# Substitutions in an antibody Fv against a PUA domain

The target is the PUA domain of probable tRNA pseudouridine synthase B from *Haloarcula marismortui*.

Target sequence: LPRVTIAPSAAREVAEGAPVYAPGVIETGPAEVGDATPEIDSQVVSVTPDGAAVCLGTLVSDPDADSGLVVELDRMLV

Starting Fv, numbered sequentially along each chain: VH: QVQLVQSGAEVKKPGASVKVSCKASGYFFAYARTHWVRQAPGQGLEWMGWIYPKRDKTNYAQKVQGRVTMTADTSTSTAYMDLRSLRSDDTAVYYCARGFKNHPPDVWGQGTTVTVSS VL: DIVMTQTPLSLSVTPGQPASISCKSSQSLVRVNVNPLLYWYLQKPGQPPQLLIYEVEYRFSGVPDRFSGSGSGTDFTLKISRVEAEDVGIYYCMQGLNGRGTFGQGTKVEIK

A model of the two together, with the target as the first chain:
């Protein structure tokens, strides 16, 4: 799955049921070189900067946005 | 392995320009910001700006606004910093570093010494 | 731009003793539901800076646990629980709010 790297402090909030907001987004990218980039309304995996998976979620807005909801929580992986 | 390798030392006269390159490997270059940070001899670190190739976006420090151009070539994973109208106080080591939105410069190049003297 | 002020500017430490460096920002770095974008670097002699701490308190990969960060609002602290010879160098705090970085002026740490 495409990944969204999130701040460790955002991961702490996600573990308590919060979605990922724009201030918590660090980077996005394909799962591997040559894979599809993340699309709006597609499933993504949220990871910490050290690569630990936090949740499966739905990308609901541009991850480069300055504010607002970016990833809705589908299922926690921790 | 994430790595940034910079071009070699430069000696320039006042009024000239310099272009420093920074070749990235080990990560998705277009999805990262490349920061430029300089350090004059015996002085602290000074952030100059970044380029974000995915959005073709730059952000420059006010002190160098108007004299700096940051570009990137995603086909070679290489970032460039072009500083014009050089002055003696532009003498510094220039670093590139990988960063991201909401995340600091975390992996740094080896530095490029630029000397501006008459 | 946000001014970052470090104290002390120089610190001489006996090996094995703790050290503490303060960093104060000219405006609040508070962000809703995430930590401030407050970072710490070490620059060893002759080397590029290396990231130690990000988001106030999180150690970067490979950084020993004797380094810890804390703080909130405008006041932040880096602590070294037991200073070792390899910790010699200049420490910088940095903030990254609104995509525009600024560094503190640096704190030189040396062994006495």
């Amino acid at each position: 799955l495409p990944r969204v790297t999130i701040a460790p402090s955002a991961a702490r909030e996600v573990a308590e049921g919060a979605p990922v907001y724009a201030p918590g987004v660090i980077e996005t990218g394909p799962a591997e070189v040559g894979d599809a980039t993340p699309e709006i309304d597609s499933q993504v995996v949220s990871v910490t900067p050290d690569g630990a998976a936090v949740c499966l979620g739905t990308l609901v807005s541009d991850p480069d946005a300055d504010s607002g909801l970016v990833v809705e929580l589908d299922r926690m992986l921790v | 392995q994430v790595q940034l390798v910079q071009s070699g030392a430069e000696v320039k006269k006042p009024g000239a320009s310099v272009k420093v390159s920074c070749k990235a490997s080990g990560y998705f270059f277009a999805y990262a910001r490349t920061h430029w940070v300089r350090q004059a001899p015996g002085q602290g670190l000074e952030w100059m700006g970044w380029i974000y190739p995915k959005r073709d976006k730059t952000n420059y420090a006010q002190k160098v606004q108007g004299r700096v151009t940051m570009t990137a070539d995603t086909s070679t994973s290489t970032a460039y910093m072009d500083l014009r109208s050089l002055r003696s106080d532009d003498t510094a080591v220039y670093y590139c570093a990988r960063g991201f939105k909401n995340h600091p410069p975390d992996v740094w190049g080896q530095g490029t010494t630029v000397t501006v003297s008459s | 731009d946000i001014v970052m002020t470090q104290t002390p500017l120089s610190l001489s430490v006996t090996p094995g003793q703790p050290a503490s460096i303060s960093c104060k920002s000219s405006q609040s770095l508070v962000r809703v539901n995430v930590n401030p974008l407050l970072y710490w670097y070490l620059q060893k002699p002759g080397q590029p800076p290396q990231l130690l701490i990000y988001e106030v308190e999180y150690r970067f990969s490979g950084v020993p646990d004797r380094f810890s960060g804390s703080g909130s609002g405008t006041d932040f602290t880096l602590k070294i629980s037991r200073v070792e010879a390899e910790d010699v160098g200049i420490y910088y705090c940095m903030q990254g709010l609104n995509g525009r970085g600024t560094f503190g002026q640096g704190t030189k740490v040396e062994i006495k």

All structures and binding effects here are computed predictions, so experiments might show something different.

## Variant 1

Heavy-chain Phe28→Thr/Lys101→Thr comes with light-chain Val34→Gly. Phe28 rests against target Pro30, Glu32 and Val33, Lys101 hydrogen-bonds to the target backbone, and Val34 contacts target Ala10 and Pro23. If these substitutions were made, binding would probably be severely compromised. No reliable binding pose emerges; all three side chains shrink, so any could be responsible.

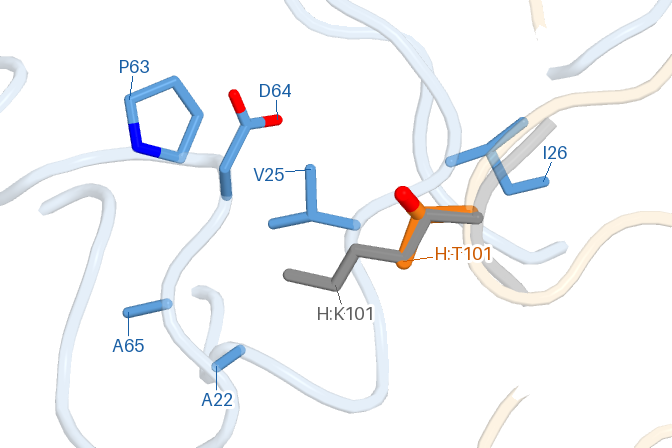
Heavy-chain Lys101→Thr, overlaid on the earlier pose, with the old side chain gray, the new one orange and target residues, including Ala22, Pro63 and Ala65, blue. Dashes in these pictures mark polar contacts in a single prediction; only those that persist from model to model count as bonds in the text.

## Variant 2

Heavy-chain Phe100→Ser replaces a ring lying against target Ile26 and Glu27, while light-chain Glu55→Phe replaces a hydrogen-bond partner of target Ser9. The predicted effect on binding is strongly unfavorable. The Fv cannot be placed with confidence, plausibly because serine offers little packing surface and a phenylalanine ring cannot make glutamate's hydrogen bonds.

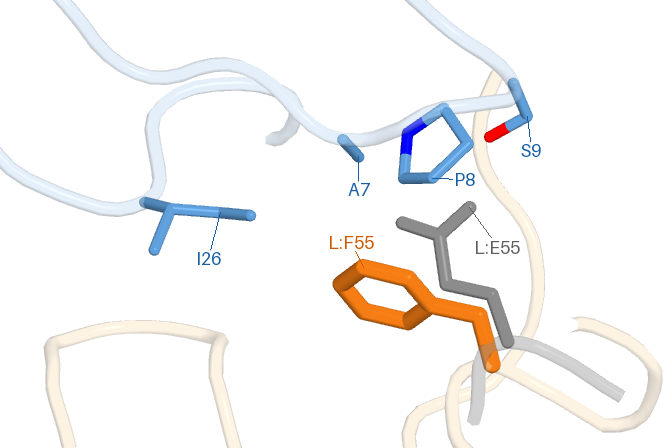
Light-chain Glu55→Phe beside target Ala7, Pro8 and Ser9.

## Variant 3

Heavy-chain Phe28→Ala joins light-chain Asn33→Tyr/Tyr54→Arg. Phe28 contacts target Pro30, Glu32 and Val33, Asn33 grazes target Ser9 and Glu13, and Tyr54, a framework residue, meets target Pro8 and Pro49. According to the prediction, this variant binds better than the starting design, and it becomes the running best.

Ala28 still meets target Pro30 and Arg54 makes only glancing contact, but Tyr33 now packs against target Tyr21 and Pro23. Elsewhere, light-chain Glu57 gains a salt bridge to target Arg12. The new aromatic packing may outweigh the losses, though its contribution is not isolated.

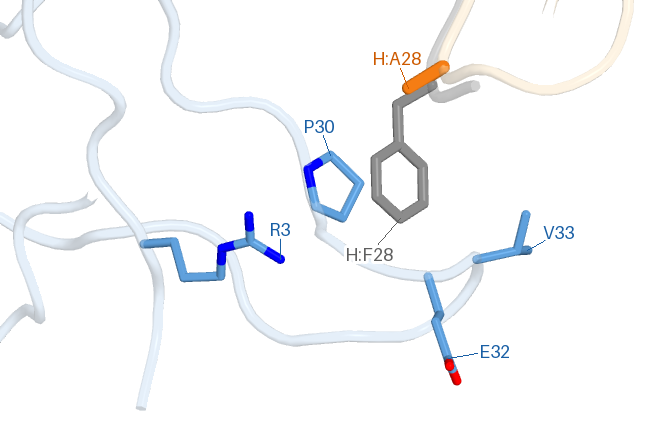
Heavy-chain Phe28→Ala beside target Pro30, Glu32 and Val33.

## Variant 4

Heavy-chain Lys101→Val accompanies light-chain Val32→Thr/Ser61→Arg. Lys101 lies against target Val25 and hydrogen-bonds to the backbone of target Pro63 and Ala65; Val32 and Ser61 brush target Pro23 and Asp50, respectively. Flag this one as probably far looser than the running best. There is no dependable pose, and the lost lysine hydrogen bonds are one possible cause.

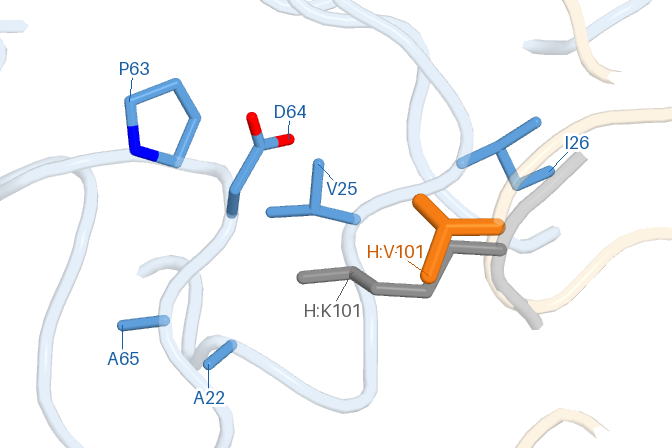
Heavy-chain Lys101→Val near target Val25, Pro63 and Ala65.

## Variant 5

Heavy-chain Lys101→Thr alone alters that same CDR-H3 contact with target Val25, Pro63 and Ala65. When you put it into the running best, predicted affinity falls sharply. No convincing pose remains, probably because threonine lacks the length and charged tip to reach those backbone carbonyls. Losing this lysine could also suffice to explain variants 1 and 4.

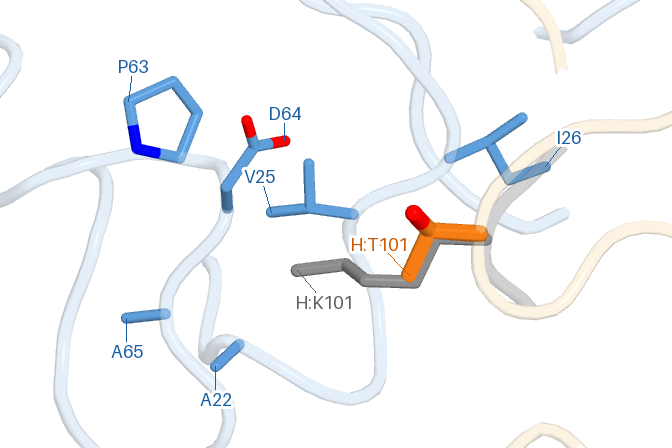
Heavy-chain Lys101→Thr, overlaid on the earlier pose, near target Val25, Pro63 and Ala65.

## Variant 6

Heavy-chain Phe100→His changes the ring against target Ile26 and Glu27, and light-chain Tyr33→Val changes the one against target Tyr21 and Pro23. If both were made, binding would probably be much weaker. The pose is uncertain; histidine's polarity, valine's shorter reach or both may spoil the packing.

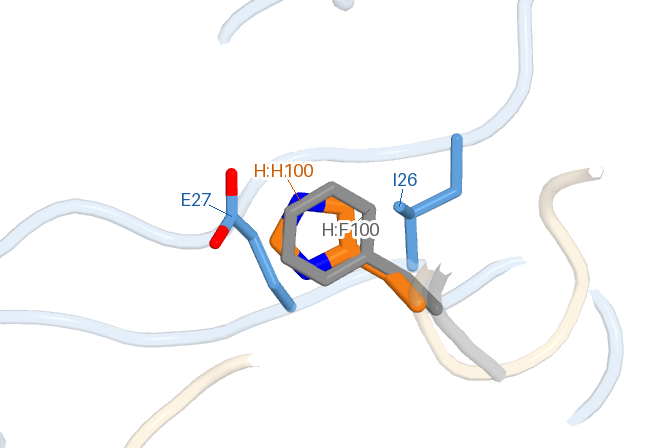
Heavy-chain Phe100→His beside target Ile26 and Glu27.

## Variant 7

Heavy-chain Tyr31→Glu comes with light-chain Val32→Trp/Tyr58→His. Tyr31 covers target Gly29, Pro30 and Thr37, and Val32 grazes target Pro23. Tyr58 contacts target Pro8 and Ser9 and hydrogen-bonds to target Arg12. The computed verdict is strongly unfavorable. Without a trustworthy pose the cause stays open, but losing two tyrosines and adding negative charge near an acidic target could both hurt.

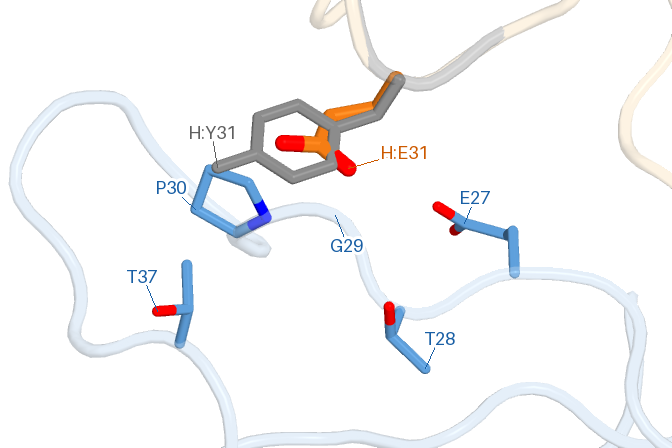
Heavy-chain Tyr31→Glu, overlaid on the earlier pose, near target Gly29, Pro30 and Thr37.

## Variant 8

Light-chain Val32→Pro alters a CDR-L1 residue that just reaches target Pro23. According to the prediction, this variant binds better than the running best, and it is carried forward. Pro32 makes the same faint contact, so contacts do not explain the gain. Proline may stiffen the loop in a shape that suits binding.

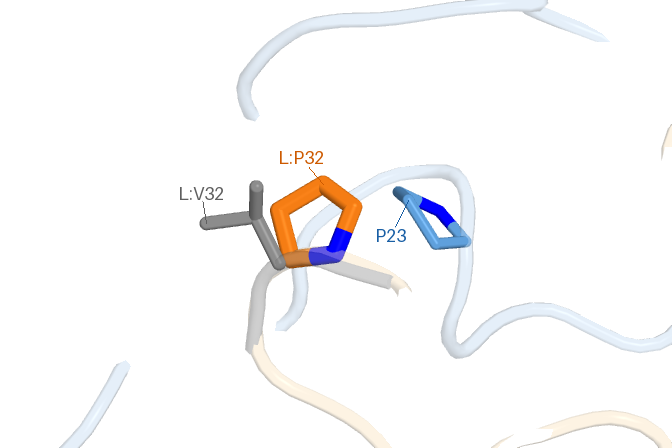
Light-chain Val32→Pro beside target Pro23.

## Variant 9

Heavy-chain Asn102→Tyr is paired with light-chain Asn35→Gly. Asn102 hydrogen-bonds to the backbone of target Ala22, Pro23 and Val25, while Asn35 rests against target Ser9 and bonds to it through its own backbone. Flag this pair as probably far looser than the running best. No reliable pose is found. Tyrosine may be too bulky to replace the small amide, and glycine may loosen CDR-L1.

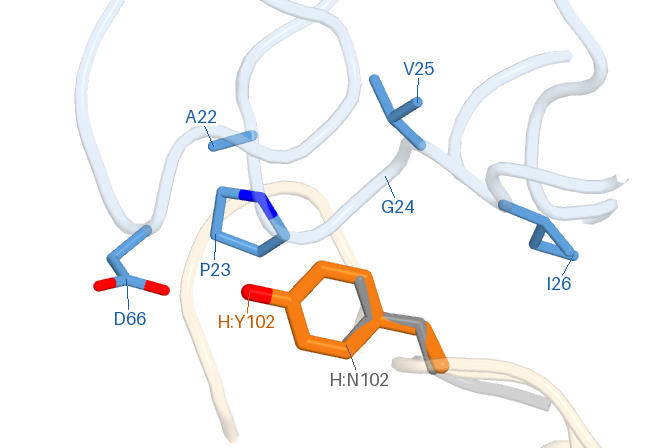
Heavy-chain Asn102→Tyr, overlaid on the earlier pose, near target Ala22, Pro23 and Val25.

## Variant 10

In light-chain Val30→Leu/Arg54→Tyr, the valine has no consistent target contact, and the arginine by now lies against target Pro8 and Pro49. When you put these in, predicted affinity roughly holds, and the running best is unchanged. Leu30 also stays off the target and Tyr54 meets the same prolines, suggesting that either a ring or arginine's long stem can cover them.

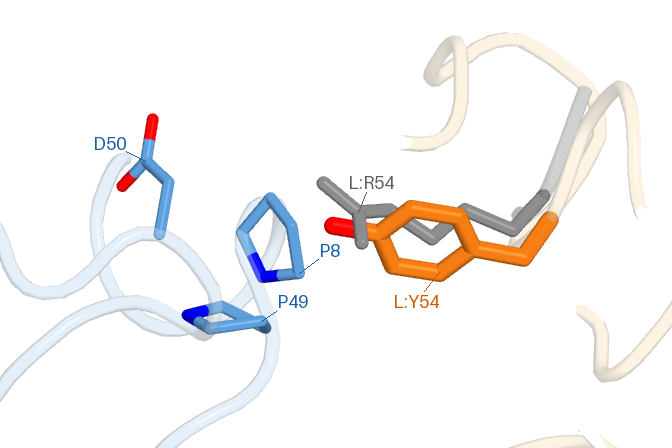
Light-chain Arg54→Tyr near target Pro8, Pro49 and Asp50.

## Variant 11

Heavy-chain His103→Val changes a contact with target Ile26, and light-chain Arg54→Val changes the one with target Pro8 and Pro49. If both were made, binding would probably suffer greatly. Val103 still meets target Ile26, Val54 has no lasting contact, and the hydrogen bond to target Ala22 passes from heavy-chain Asn102 to Lys101. CDR-H3 may be sitting differently, but this variant cannot separate the two substitutions.

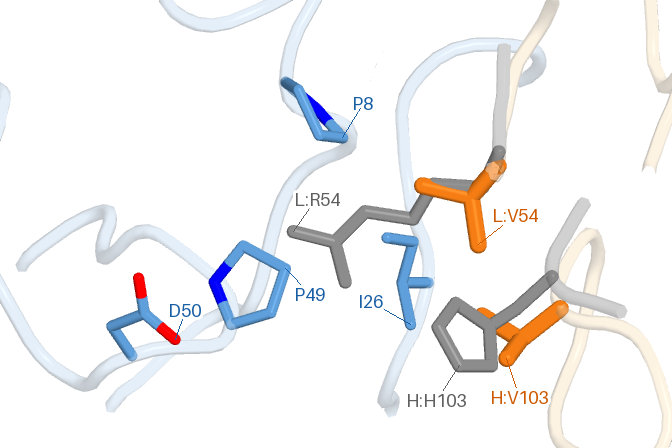
Light-chain Arg54→Val and heavy-chain His103→Val with target Pro8, Ile26 and Pro49.

## Variant 12

Heavy-chain His103→Phe alone swaps the ring beside target Ile26. The predicted effect is unfavorable. Phe103 reaches both Ile26 and Pro49 of the target, but light-chain Arg54 leaves that proline. Heavy-chain Asn102 loses its hydrogen bond to target Ala22, and heavy-chain Lys54 its salt bridge to target Asp64. Histidine's size and polarity may suit its neighbors better.

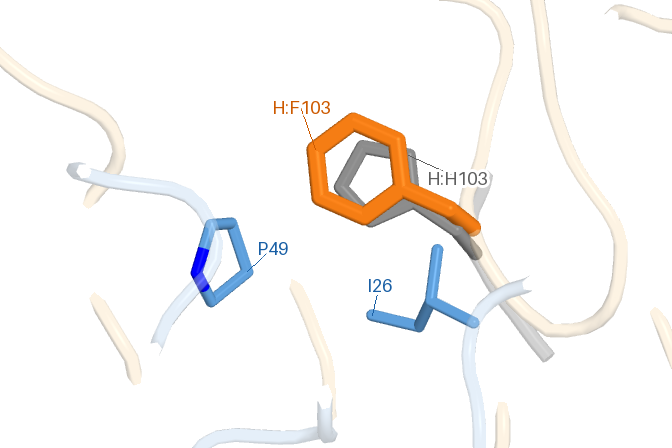
Heavy-chain His103→Phe beside target Ile26 and Pro49.

## Variant 13

Heavy-chain Tyr31→Trp joins light-chain Tyr33→Asp/Asn35→Gln. Tyr31 lies along target Glu27 to Pro30, Tyr33 against target Tyr21 and Pro23, and Asn35 against target Ser9. According to the prediction, this variant binds far worse than the running best.

The Fv adopts a different pose: Trp31 meets target Glu39, Ile40, Asp62 and Pro63, while Asp33 and Gln35 make little or no contact. Tryptophan's new packing apparently cannot make up for the original arrangement.

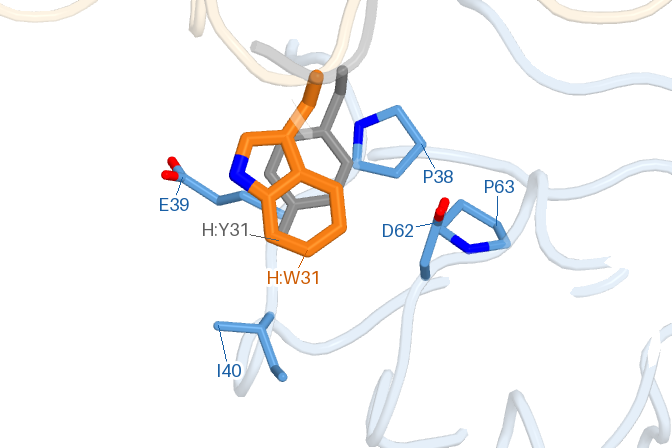
Heavy-chain Tyr31→Trp, with the old binder overlaid on the new pose, near target Glu39, Ile40, Asp62 and Pro63.

## Variant 14

Heavy-chain Tyr52→His replaces a CDR-H2 hydrogen-bond partner of target Asp64, and light-chain Arg54→Val replaces the side chain against target Pro8 and Pro49. Flag this pair as probably tighter; it becomes the running best.

His52 only grazes target Glu27, and Val54 target Pro8. However, heavy-chain Arg55 gains a salt bridge to target Glu27, and heavy-chain Lys57 takes over from Lys54 at target Asp64. The smaller ring may let CDR-H2 pair its charges better, though neither substitution is tested alone. Since Val54 is tolerated here, heavy-chain His103→Val looks the likelier problem in variant 11.

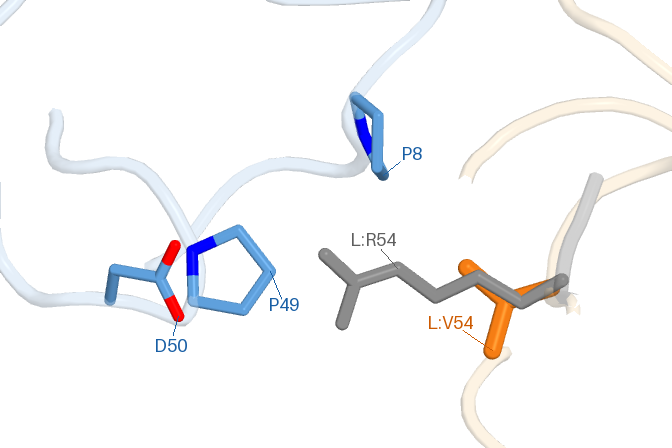
Light-chain Arg54→Val near target Pro8, Pro49 and Asp50.

## Variant 15

Heavy-chain Ala28→Thr/Lys57→Thr comes with light-chain Gly101→Asp. Ala28 brushes target Pro30 and Val33, Lys57 pairs with target Asp64, and Gly101 makes no regular contact. When you put these in, expected affinity stays about level, and they are not kept. Thr28 hydrogen-bonds to the backbone of target Pro30 and adds packing, Thr57 loses the salt bridge, and Asp101 stays off the target. Gain and loss may cancel.

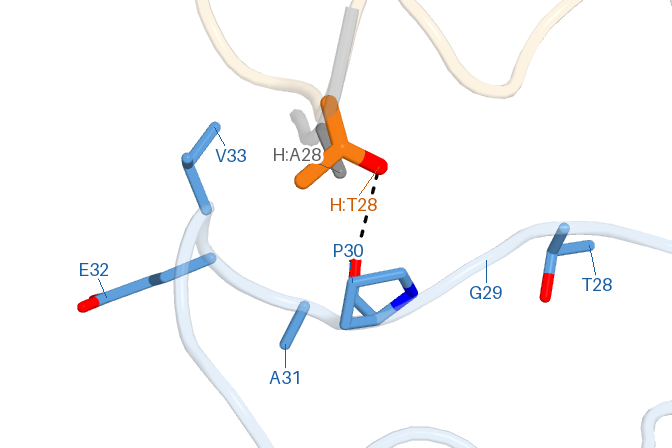
Heavy-chain Ala28→Thr beside target Pro30, Ala31 and Glu32.

## The overall best and what the target wants

Variant 14 is the overall best, predicted to bind far better than the start. It carries heavy-chain Phe28→Ala/Tyr52→His and light-chain Val32→Pro/Asn33→Tyr/Tyr54→Val.

Final sequence: VH: QVQLVQSGAEVKKPGASVKVSCKASGYAFAYARTHWVRQAPGQGLEWMGWIHPKRDKTNYAQKVQGRVTMTADTSTSTAYMDLRSLRSDDTAVYYCARGFKNHPPDVWGQGTTVTVSS VL: DIVMTQTPLSLSVTPGQPASISCKSSQSLVRPYVNPLLYWYLQKPGQPPQLLIVEVEYRFSGVPDRFSGSGSGTDFTLKISRVEAEDVGIYYCMQGLNGRGTFGQGTKVEIK

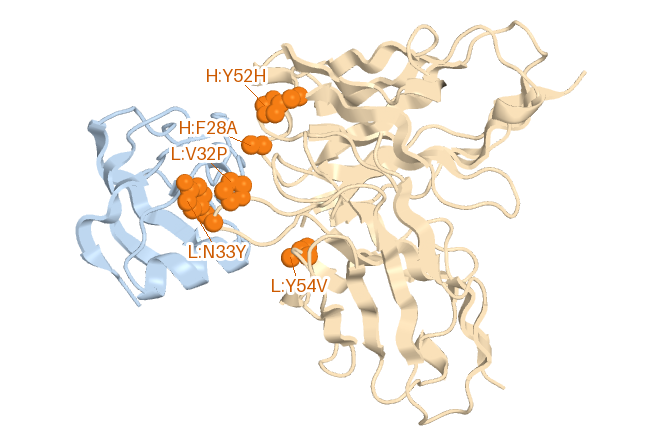
The final complex, with the target pale blue, the binder pale orange and side chains that differ from the start as orange spheres.

The predictions favor an interface centered on heavy-chain CDR-H3. The clearest preferences are for long, positive Lys101, reaching the target's Asp64 to Asp66 loop, and the small polar ring of His103 against target Ile26. Combined substitutions also suggest keeping aromatic Phe100 beside that isoleucine and compact Asn102 on the backbone of target Pro23 and Val25.

Around this core, the favored design sets basic heavy-chain Arg55 and Lys57 among target Glu27, Asp62 and Asp64. Tyrosines cover target prolines: heavy-chain Tyr31 on Pro30, light-chain Tyr33 on Pro23 and light-chain Tyr58 on Pro8. Light-chain Asn35 and Glu55 hydrogen-bond to target Ser9, and light-chain Glu57 pairs with target Arg12. Proline is preferred to valine at light-chain 32, while heavy-chain 28 and light-chain 54 appear more permissive.

The predictions argue against shortening heavy-chain Lys101 or making heavy-chain His103 nonpolar and, less certainly, against trading the aromatics at heavy-chain 31 and 100 or light-chain 33 and 58 for smaller or acidic side chains.